The target is the YlmC/YmxH family sporulation protein from Paenisporosarcina, and the sequence used here may be a single domain of it.

Target sequence: MKFTDIQQKEFIEASDGRMLGFVNDARISKENGTIESFFLAEPKKMLELFSGNRPTIVIRLSDIKVIGKDVVIVQSRGSEQG

Starting antibody Fv, heavy chain (H:) and light chain (L:), each numbered sequentially from its first residue: VH: QVQLVQSGAEVKKPGASVKVSCKASGYISTLYAAHWVRQAPGQGLEWMGNIIPSVGYTNYAEKFKNRVTMTRDTSISTAYMELSRLRSDDTAVYYCARSNPQSPGEYWGQGTLVTVSS VL: DIVMTQSPLSLPVTPGEPASISCRSSQNLLSFGDDYDLEWYLQKPGQSPQLLIYKASTRASGVPDRFSGSGSGTDFTLKISRVEAEDVGVYYCFQQFKIPHTFGQGTKVEIK

Computed backbone of the complex, before any changes:
């Protein structure tokens, strides 16, 4: 699966089904060259154009539960119990 | 205009199973999760679990994990909750609720009374 | 599990007067971007629950502006600026921060 393929998929929070956004960047380990996490951006950022400091949603690869055709299911909160 | 229509009331004996349906009437393709919440007579609301219809991913409260199964049929816009090995303290009204991306938890079914009596 | 504690559990009111309901969570509910994963529901007698407030302070569509939510961290408040007869019922706070999602015990609001 190419990085551009995963960028086309919407990330969904497993615990409540909320939309988290789409991948626009990744963190790569300098130690071993593997992808550690994805950075998500919300679609439609027009209203946020004038906001300088915005929280970025960071999803570790270990948070991914399901990769579907059009969506990626992640468990990014509540996962500290499991 | 979206409505959630649940299946009718049921009377069950202890040890039986019940399967409650929740059909969306109208356009809801933007909804992300179907939640199941129950309310015993005179008691508060209790979250049981949810399902993400597009992929069938489920989350169950630990209390119900061994007795509940949540499923869906996207072709008829219907979610299902099945509770097995019923006990008298499972007597409750069972609600489905669907998320709207703009207003989470905005749509609720009318409730399904399940009575478990010997 | 996150315990949600409401007070008071019973709230008799006179129409036209303000009302205030407290909800305290056993854990901080801060989500992404300064949002709190806390909702308020009203269940009128004989009806299904209806969403009033989400993200601690955002009114759901069609909810009158006499309802307002506030709070942060673990302490949240629902206020009704002028109670009307149609506002009677049981009010629940609800967290969607962790599984299992949990409700408060409910606050019964009734006309005295």
């Amino acid at each position: 699966m190419k990085f551009t393929d995963i960028q086309q998929k919407e990330f969904i929070e497993a615990s409540d089904g909320r939309m988290l956004g789409f991948v626009n960047d990744a963190r790569i380990s300098k130690e071993n060259g593997t992808i550690e996490s994805f950075f998500l951006a919300e679609p439609k950022k027009m209203l946020e154009l004038f906001s300088g400091n915005r929280p970025t949603i960071v999803i570790r690869l270990s948070d991914i539960k399901v990769i579907g055709k059009d969506v990626v299911i992640v468990q990014s909160r509540g996962s500290e119990q499991g | 205009q979206v409505q959630l229509v649940q299946s009718g009331a049921e009377v069950k004996k202890p040890g039986a199973s019940v399967k409650v349906s929740c059909k969306a009437s109208g356009y809801i393709s933007t909804l992300y999760a179907a939640h199941w919440v129950r309310q015993a007579p005179g008691q508060g609301l209790e979250w049981m679990g949810n399902i993400i219809p597009s992929v069938g991913y489920t989350n169950y409260a630990e209390k119900f994990k061994n007795r509940v199964t949540m499923t869906r049929d996207t072709s008829i816009s219907t979610a299902y909750m099945e509770l097995s090995r019923l006990r008298s303290d499972d007597t409750a009204v069972y609600y489905c609720a669907r998320s709207n991306p703009q207003s989470p938890g905005e749509y609720w079914g009318q409730g399904t009374l399940v009575t478990v009596s010997s | 599990d996150i315990v949600m504690t409401q007070s008071p559990l019973s709230l008799p009111v006179t129409p036209g007067e303000p009302a205030s309901i407290s909800c305290r969570s056993s854990q901080n509910l801060l989500s992404f971007g300064d949002d709190y994963d806390l909702e308020w529901y009203l269940q009128k007698p004989g009806q299904s629950p209806q969403l009033l407030i989400y993200k601690a302070s955002t009114r759901a569509s069609g909810v009158p502006d006499r309802f307002s939510g506030s709070g942060s961290g673990t302490d949240f408040t629902l206020k009704i600026s002028r109670v009307e007869a149609e506002d009677v019922g049981v009010y629940y706070c609800f967290q969607q921060f962790k599984i299992p999602h949990t409700f408060g015990q409910g606050t019964k609001v009734e006309i005295k």

All structures and effects described here are computed predictions, judged at the modelled binding interface, and none has been measured.

The first variant combines two mutations, H:Tyr32 to Val in CDR-H1 and L:His101 to Arg in CDR-L3. Its predicted effect is negative relative to the parent sequence, which at this point is the starting antibody. The heavy-chain mutation replaces a large aromatic side chain bearing a hydroxyl with a small aliphatic one, and the light-chain mutation replaces an aromatic ring with a longer, positively charged chain. Neither the parent nor the variant is placed reliably on the target, so no contact can be said to be lost or gained. The two mutations arrive together, and the loss cannot be assigned to either. The parent sequence is unchanged.

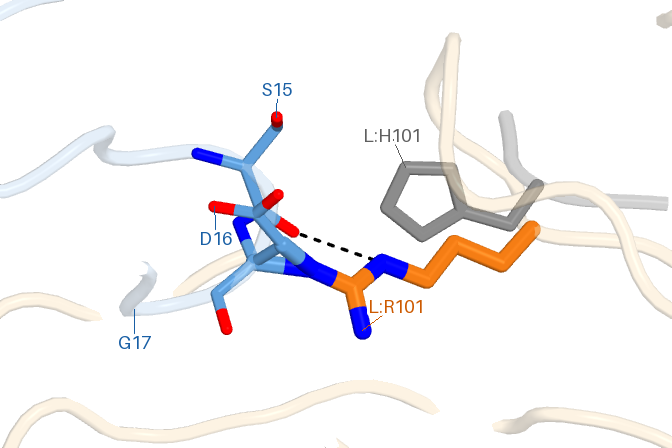
Close-up of L:His101 to Arg, with the old side chain in gray, the new one in orange and target residues Ser15, Asp16 and Gly17 in blue. Only one of the repeated predictions is pictured each time, with dashes for its possible hydrogen bonds; a bond that most other predictions lack is treated as absent in the text.

The next variant carries L:Asp37 to Tyr, in CDR-L1. The predicted effect is neutral. The mutation removes a negative charge and adds an aromatic ring with a polar hydroxyl, a considerable change in character. The binding pose remains uncertain both before and after, so the model does not show what either side chain does at the interface, or why so large a change has so little consequence. The parent sequence keeps Asp37.

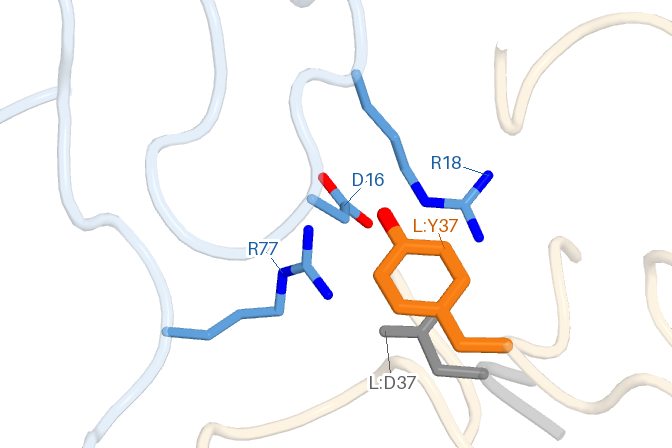
Close-up of L:Asp37 to Tyr, with target residues Asp16, Arg18 and Arg77.

In CDR-L3, L:Ile99 to Tyr is tested alone, and the predicted effect is negative. An aliphatic side chain gives way to a bulkier aromatic one. No dependable contacts are available for either residue. Because this is a single mutation, the loss does belong to position 99, and a plausible inference is that the added bulk is poorly accommodated there. Ile99 stays.

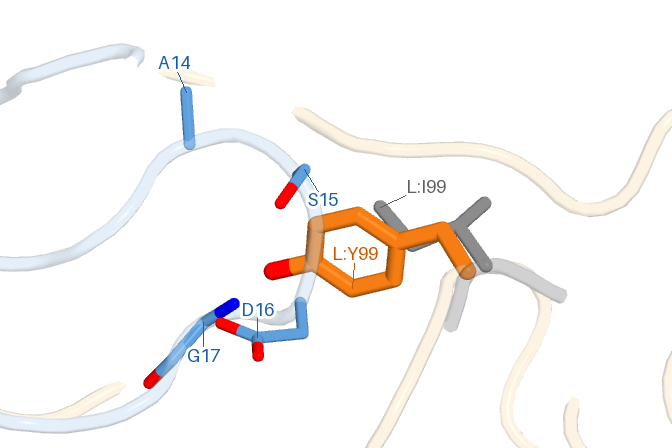
Close-up of L:Ile99 to Tyr, with the old binder laid onto the new pose and target residues Ala14, Ser15, Asp16 and Gly17 drawn.

L:Phe32 to Tyr, in CDR-L1, adds only a hydroxyl to an aromatic ring. Its predicted effect is neutral. The parent's Phe32 has no reliable placement, whereas the new Tyr32 is modelled with hydrogen bonds to target Glu13 and Ser76 and with its side chain against target Leu20 and Ile57. These look like useful contacts for a side chain that is both aromatic and polar, yet they bring no predicted gain, and the contacts do not explain why. The parent sequence retains Phe32.

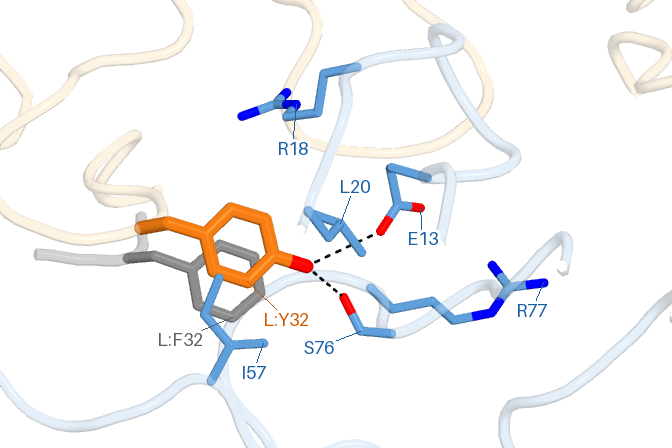
Close-up of L:Phe32 to Tyr, with target residues Glu13, Arg18, Leu20, Ile57, Ser76 and Arg77.

Another double variant pairs H:Tyr57 to Arg in CDR-H2 with L:Lys98 to Leu in CDR-L3. The predicted effect is negative. One mutation exchanges an aromatic ring for a positive charge, and the other exchanges a positive charge for a greasy aliphatic chain. Neither position has trustworthy contacts before or after, so the structures offer no explanation, and the separate contributions remain unknown. Neither mutation is kept.

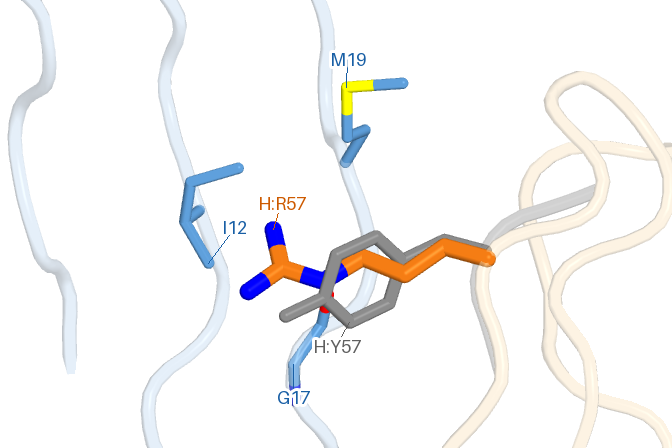
Close-up of H:Tyr57 to Arg, with the old binder laid onto the new pose and target residues Ile12, Gly17 and Met19 drawn.

H:Ile52 to Pro in CDR-H2 and L:Phe32 to Gly in CDR-L1 are then made together, again with a negative predicted effect. Proline restricts the backbone, while glycine removes the aromatic side chain altogether and loosens the chain. Either change could disturb a binding loop, but the pose is unresolved in both parent and variant, and the pair cannot be separated. The parent sequence is still the starting antibody.

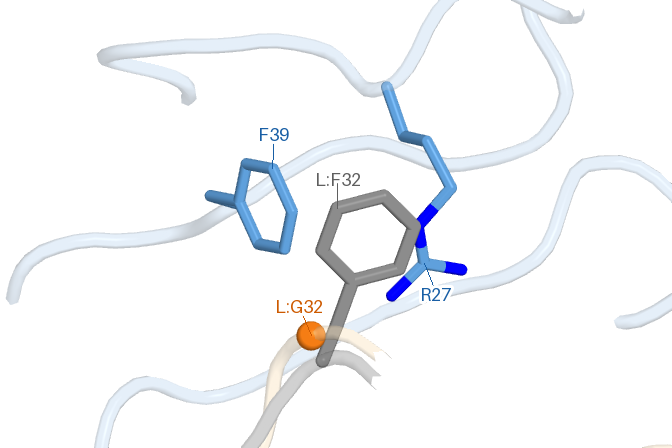
Close-up of L:Phe32 to Gly, with the old binder laid onto the new pose and target residues Arg27 and Phe39 drawn.

L:Gln96 to His, in CDR-L3, has a strongly positive predicted effect. Gln96 has no reliable placement in the parent, but His96 is modelled with hydrogen bonds to target Asp16 and Arg18. Histidine is polar and can carry a positive charge, so a likely reason for the gain is that it suits the acidic Asp16. The absence of a dependable parent pose means that the improvement cannot be broken down contact by contact. His96 is carried forward into the parent sequence.

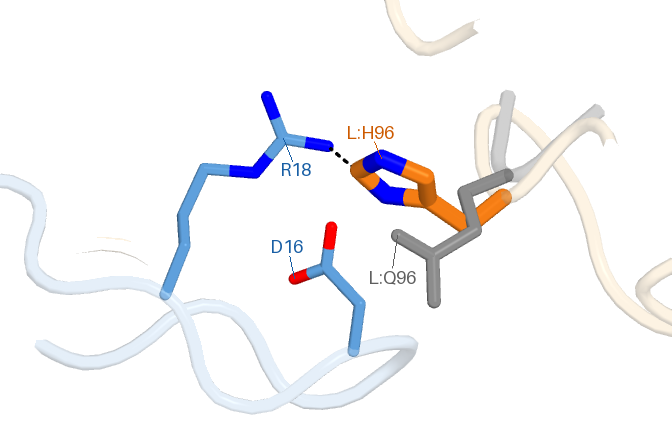
Close-up of L:Gln96 to His, with target residues Asp16 and Arg18.

With His96 in place, L:His101 to Lys is tried in CDR-L3. The predicted effect is negative. In the parent, the His101 side chain hydrogen-bonds to the backbone of target Ser15 and also rests against that residue. Lys101 keeps the hydrogen bond but lies against target Asp16 instead. A positive charge beside an acidic residue would ordinarily look favourable, so these contacts do not account for the loss. The parent sequence keeps His101.

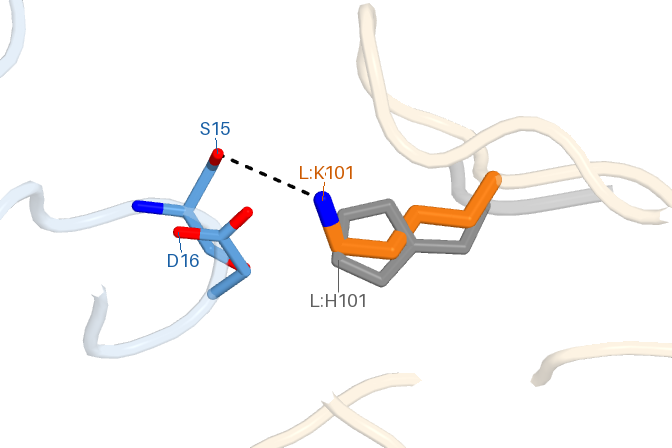
Close-up of L:His101 to Lys, with target residues Ser15 and Asp16.

The following variant joins L:Ser31 to Tyr in CDR-L1 with L:Phe97 to Leu in CDR-L3, and the predicted effect is positive. Ser31 hydrogen-bonds to target Arg18 and Arg77 in the parent. Tyr31 instead hydrogen-bonds to target Glu13 and Ser76, and its larger side chain lies against Glu13, Arg18, Leu20 and Gly78. Phe97 gives up its contact with target Arg77, and Leu97 makes only a faint contact with Ser15. The whole binding pose shifts, costing L:Phe32 its contact with Leu20 and L:Asp37 its salt bridge with Arg77. The broad new surface made by Tyr31 may outweigh these losses, but the pair is not separated. Both mutations enter the parent sequence.

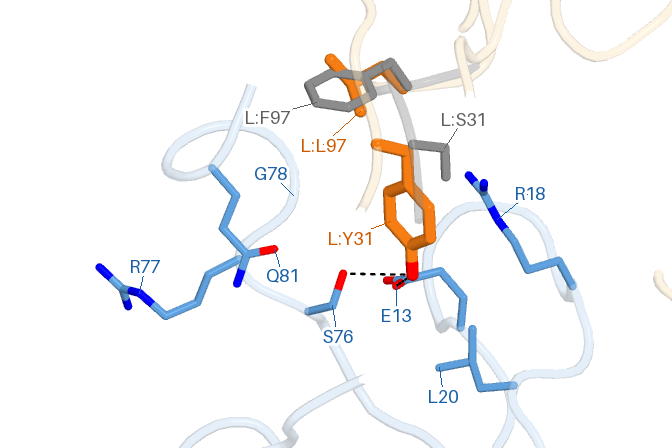
Close-up of L:Ser31 to Tyr and L:Phe97 to Leu, with target residues Glu13, Arg18, Leu20, Ser76, Arg77, Gly78 and Gln81.

H:Tyr32 to Val returns, this time on its own, and its predicted effect is neutral. Tyr32 lies against target Met19 in the parent, while the shorter Val32 has no lasting contact with the target. H:Ile52 gains a contact with target Ala14, which may compensate. Tyr32 stays in the parent sequence.

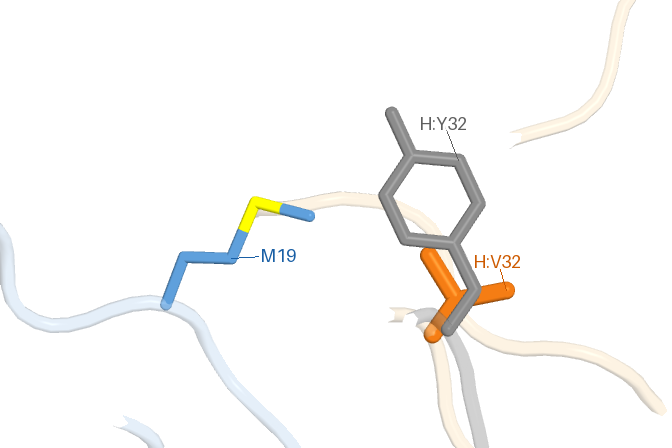
Close-up of H:Tyr32 to Val, with target residue Met19.

L:Asp34 to Glu in CDR-L1 and L:Ile99 to Val in CDR-L3 are both conservative mutations, and together their predicted effect is positive. Asp34 only grazes target Arg54, whereas Glu34, with the same charge on a longer chain, settles against target Pro55. Val99 preserves the contact with target Ser15 using a slightly smaller side chain. On the heavy chain, Ile52 now meets Ala14, Pro101 meets Asp16 and Gln102 meets Arg18, although Tyr32 loses Met19. The added reach of Glu34 is one plausible contributor, but the two mutations are not tested apart. Both are carried forward.

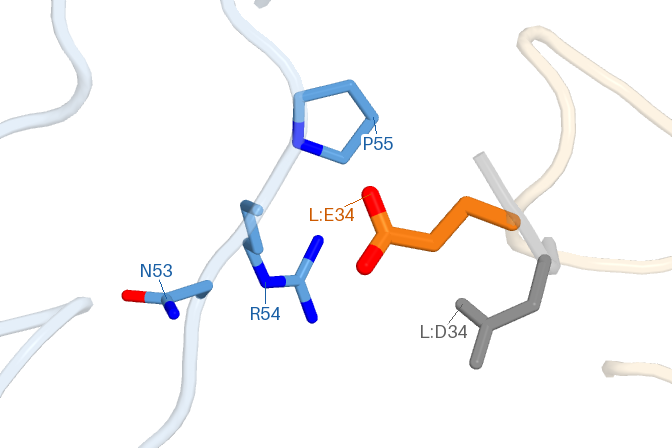
Close-up of L:Asp34 to Glu, with target residues Asn53, Arg54 and Pro55.

In CDR-L1, L:Phe32 to Thr is combined with L:Glu34 to Asp, which restores the earlier residue at position 34. The predicted effect is negative. Phe32 lies against target Ile57, Ser76, Arg77 and Gly78, and its backbone hydrogen-bonds to the backbone of Gly78. Thr32 has none of these contacts, and Asp34 no longer reaches Pro55. Nearby, L:Tyr31 loses Gly78 and L:Leu97 loses target Ser79. Less side-chain surface is the likely cause, with the share of each mutation unresolved. The parent sequence keeps Phe32 and Glu34.

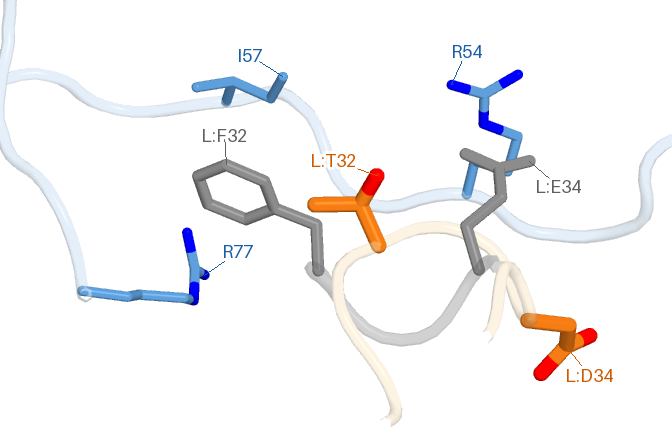
Close-up of L:Phe32 to Thr and L:Glu34 to Asp, with the old binder laid onto the new pose and target residues Arg54, Ile57 and Arg77 drawn.

H:Asn59 to Met in CDR-H2 and H:Pro101 to Arg in CDR-H3 give a neutral predicted effect. The Asn59 side chain hydrogen-bonds to the backbone of target Ala14; Met59 replaces this with contacts against Ala14 and Ser15. Pro101 touches Asp16 and Arg18, whereas Arg101 forms a salt bridge with target Glu10 and lies against Met19. Other contacts are exchanged too: H:Leu31 gains Val71, H:Tyr32 gains Met19 and H:His35 gains a hydrogen bond to the backbone of Asp16, while H:Ile52 loses Ala14 and Gly17 and H:Gln102 loses Arg18. Gains and losses appear to balance, and neither mutation is adopted.

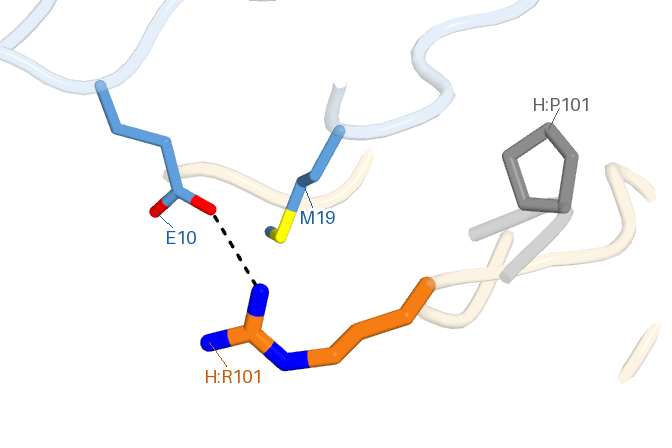
Close-up of H:Pro101 to Arg, with the old binder laid onto the new pose and target residues Glu10 and Met19 drawn.

H:Asn100 to Met in CDR-H3 and L:Tyr31 to Asn in CDR-L1 together have a strongly negative predicted effect. Asn100 has only slight contact with target Gly17, Arg18 and Met19, and Met100 has no steady contact. Tyr31 has far more to lose: its hydrogen bonds to Glu13 and Ser76 and its contacts with Glu13, Arg18, Leu20 and Gly78 give way to faint touches on Arg18 and Ser79. The pose shifts, and H:Pro101 and H:Gln102 also lose their contacts with the target's Asp16 and Arg18. Loss of the large aromatic side chain is a reasonable suspect, though not an isolated one. The parent sequence stands.

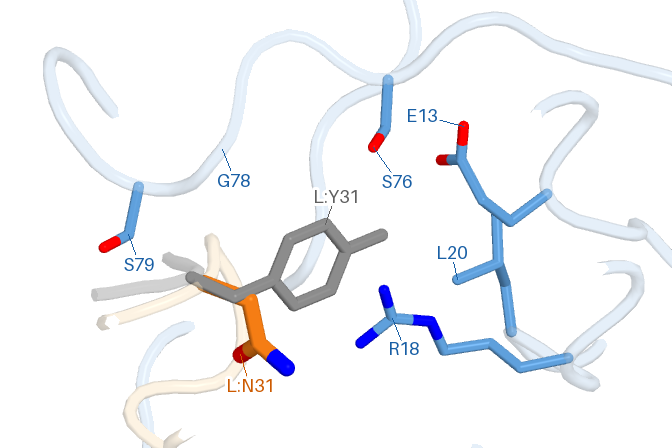
Close-up of L:Tyr31 to Asn, with target residues Glu13, Arg18, Leu20, Ser76, Gly78 and Ser79.

H:Leu31 to Thr in CDR-H1 and H:Gln102 to Asp in CDR-H3 produce a neutral predicted effect. Leu31 lies against target Ile12 and Met19, and the smaller Thr31 keeps only Ile12. Gln102 contacts Arg18 and Met19 and hydrogen-bonds through its side chain to the Met19 backbone; Asp102 has no steady contact. H:Pro101 also loses Asp16 and Arg18, while H:Tyr32 gains Met19. That single gain seems modest beside the losses, so the contacts do not fully explain the neutral result. Leu31 and Gln102 remain.

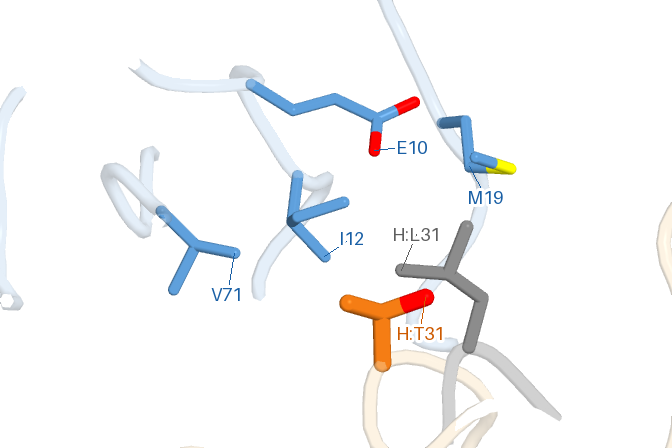
Close-up of H:Leu31 to Thr, with target residues Glu10, Ile12, Met19 and Val71.

L:Asn28 to Ser and L:Asp35 to Leu, both in CDR-L1, have a negative predicted effect. Asn28 only brushes target Gln81, and Ser28 loses even that. Position 35 has no steady target contact with either residue. H:Tyr32 gains Met19 and H:Val55 gains Val71, while H:Pro101 loses Asp16. These small exchanges do not explain the decline, and neither mutation is kept.

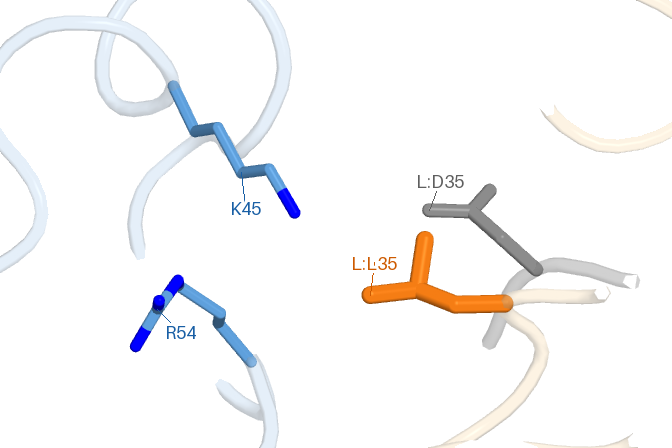
Close-up of L:Asp35 to Leu, with target residues Lys45 and Arg54.

The best sequence overall is therefore the one carrying L:Gln96 to His, L:Ser31 to Tyr, L:Phe97 to Leu, L:Asp34 to Glu and L:Ile99 to Val. Its predicted effect relative to the starting antibody is strongly positive, and its modelled interface is held with moderate confidence.

Final antibody Fv, heavy and light chains: VH: QVQLVQSGAEVKKPGASVKVSCKASGYISTLYAAHWVRQAPGQGLEWMGNIIPSVGYTNYAEKFKNRVTMTRDTSISTAYMELSRLRSDDTAVYYCARSNPQSPGEYWGQGTLVTVSS VL: DIVMTQSPLSLPVTPGEPASISCRSSQNLLYFGEDYDLEWYLQKPGQSPQLLIYKASTRASGVPDRFSGSGSGTDFTLKISRVEAEDVGVYYCFQHLKVPHTFGQGTKVEIK

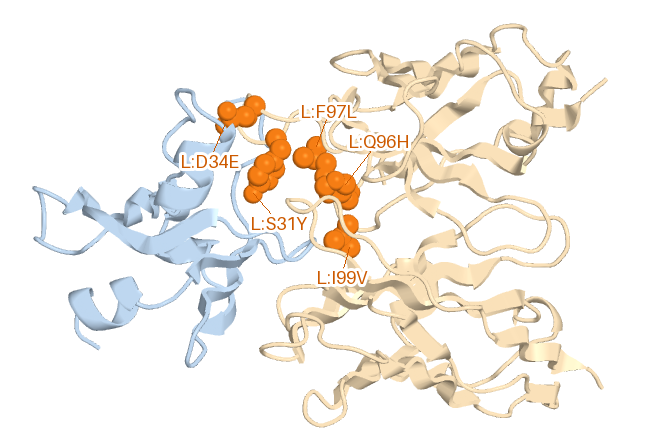
The whole final complex, with the target in pale blue, the binder in pale orange and the side chains that differ from the start as orange spheres.

For this target, the predictions favor a light chain that combines aromatic surface with well-placed polar groups. At L:31, a large aromatic residue with a hydroxyl suits the patch formed by target Glu13, Arg18, Leu20, Ser76 and Gly78; serine and asparagine both fare worse there, though always alongside another mutation. At L:32, an aromatic residue is favored: Phe and Tyr are predicted to be equivalent in the starting antibody, while the variants containing Gly or Thr decline, each with a second change. L:His96 suits target Asp16 and has the clearest support, since it is tested alone. L:His101 is best left as it is, because Lys alone is unfavorable and Arg appears in a declining pair. L:99 favors a compact aliphatic residue over Tyr, and L:34 appears to favor the reach of Glu towards target Pro55, although Val99 and Glu34 are introduced together.

The heavy chain contributes aliphatic and aromatic contacts, with H:Ile52 and H:Tyr57 against target Ala14 and Ile73, supported by H:Asn59 at the Ala14 backbone. Its tested positions are more forgiving in places: H:Tyr32 to Val is neutral alone, and the paired changes at H:31 with H:102 and at H:59 with H:101 are neutral too. The predictions advise against shrinking the aromatic residues at L:31 and L:32 or adding bulk at L:99. They also urge caution with the pairs H:Tyr57 to Arg with L:Lys98 to Leu, and L:Asn28 to Ser with L:Asp35 to Leu, whose losses remain unexplained.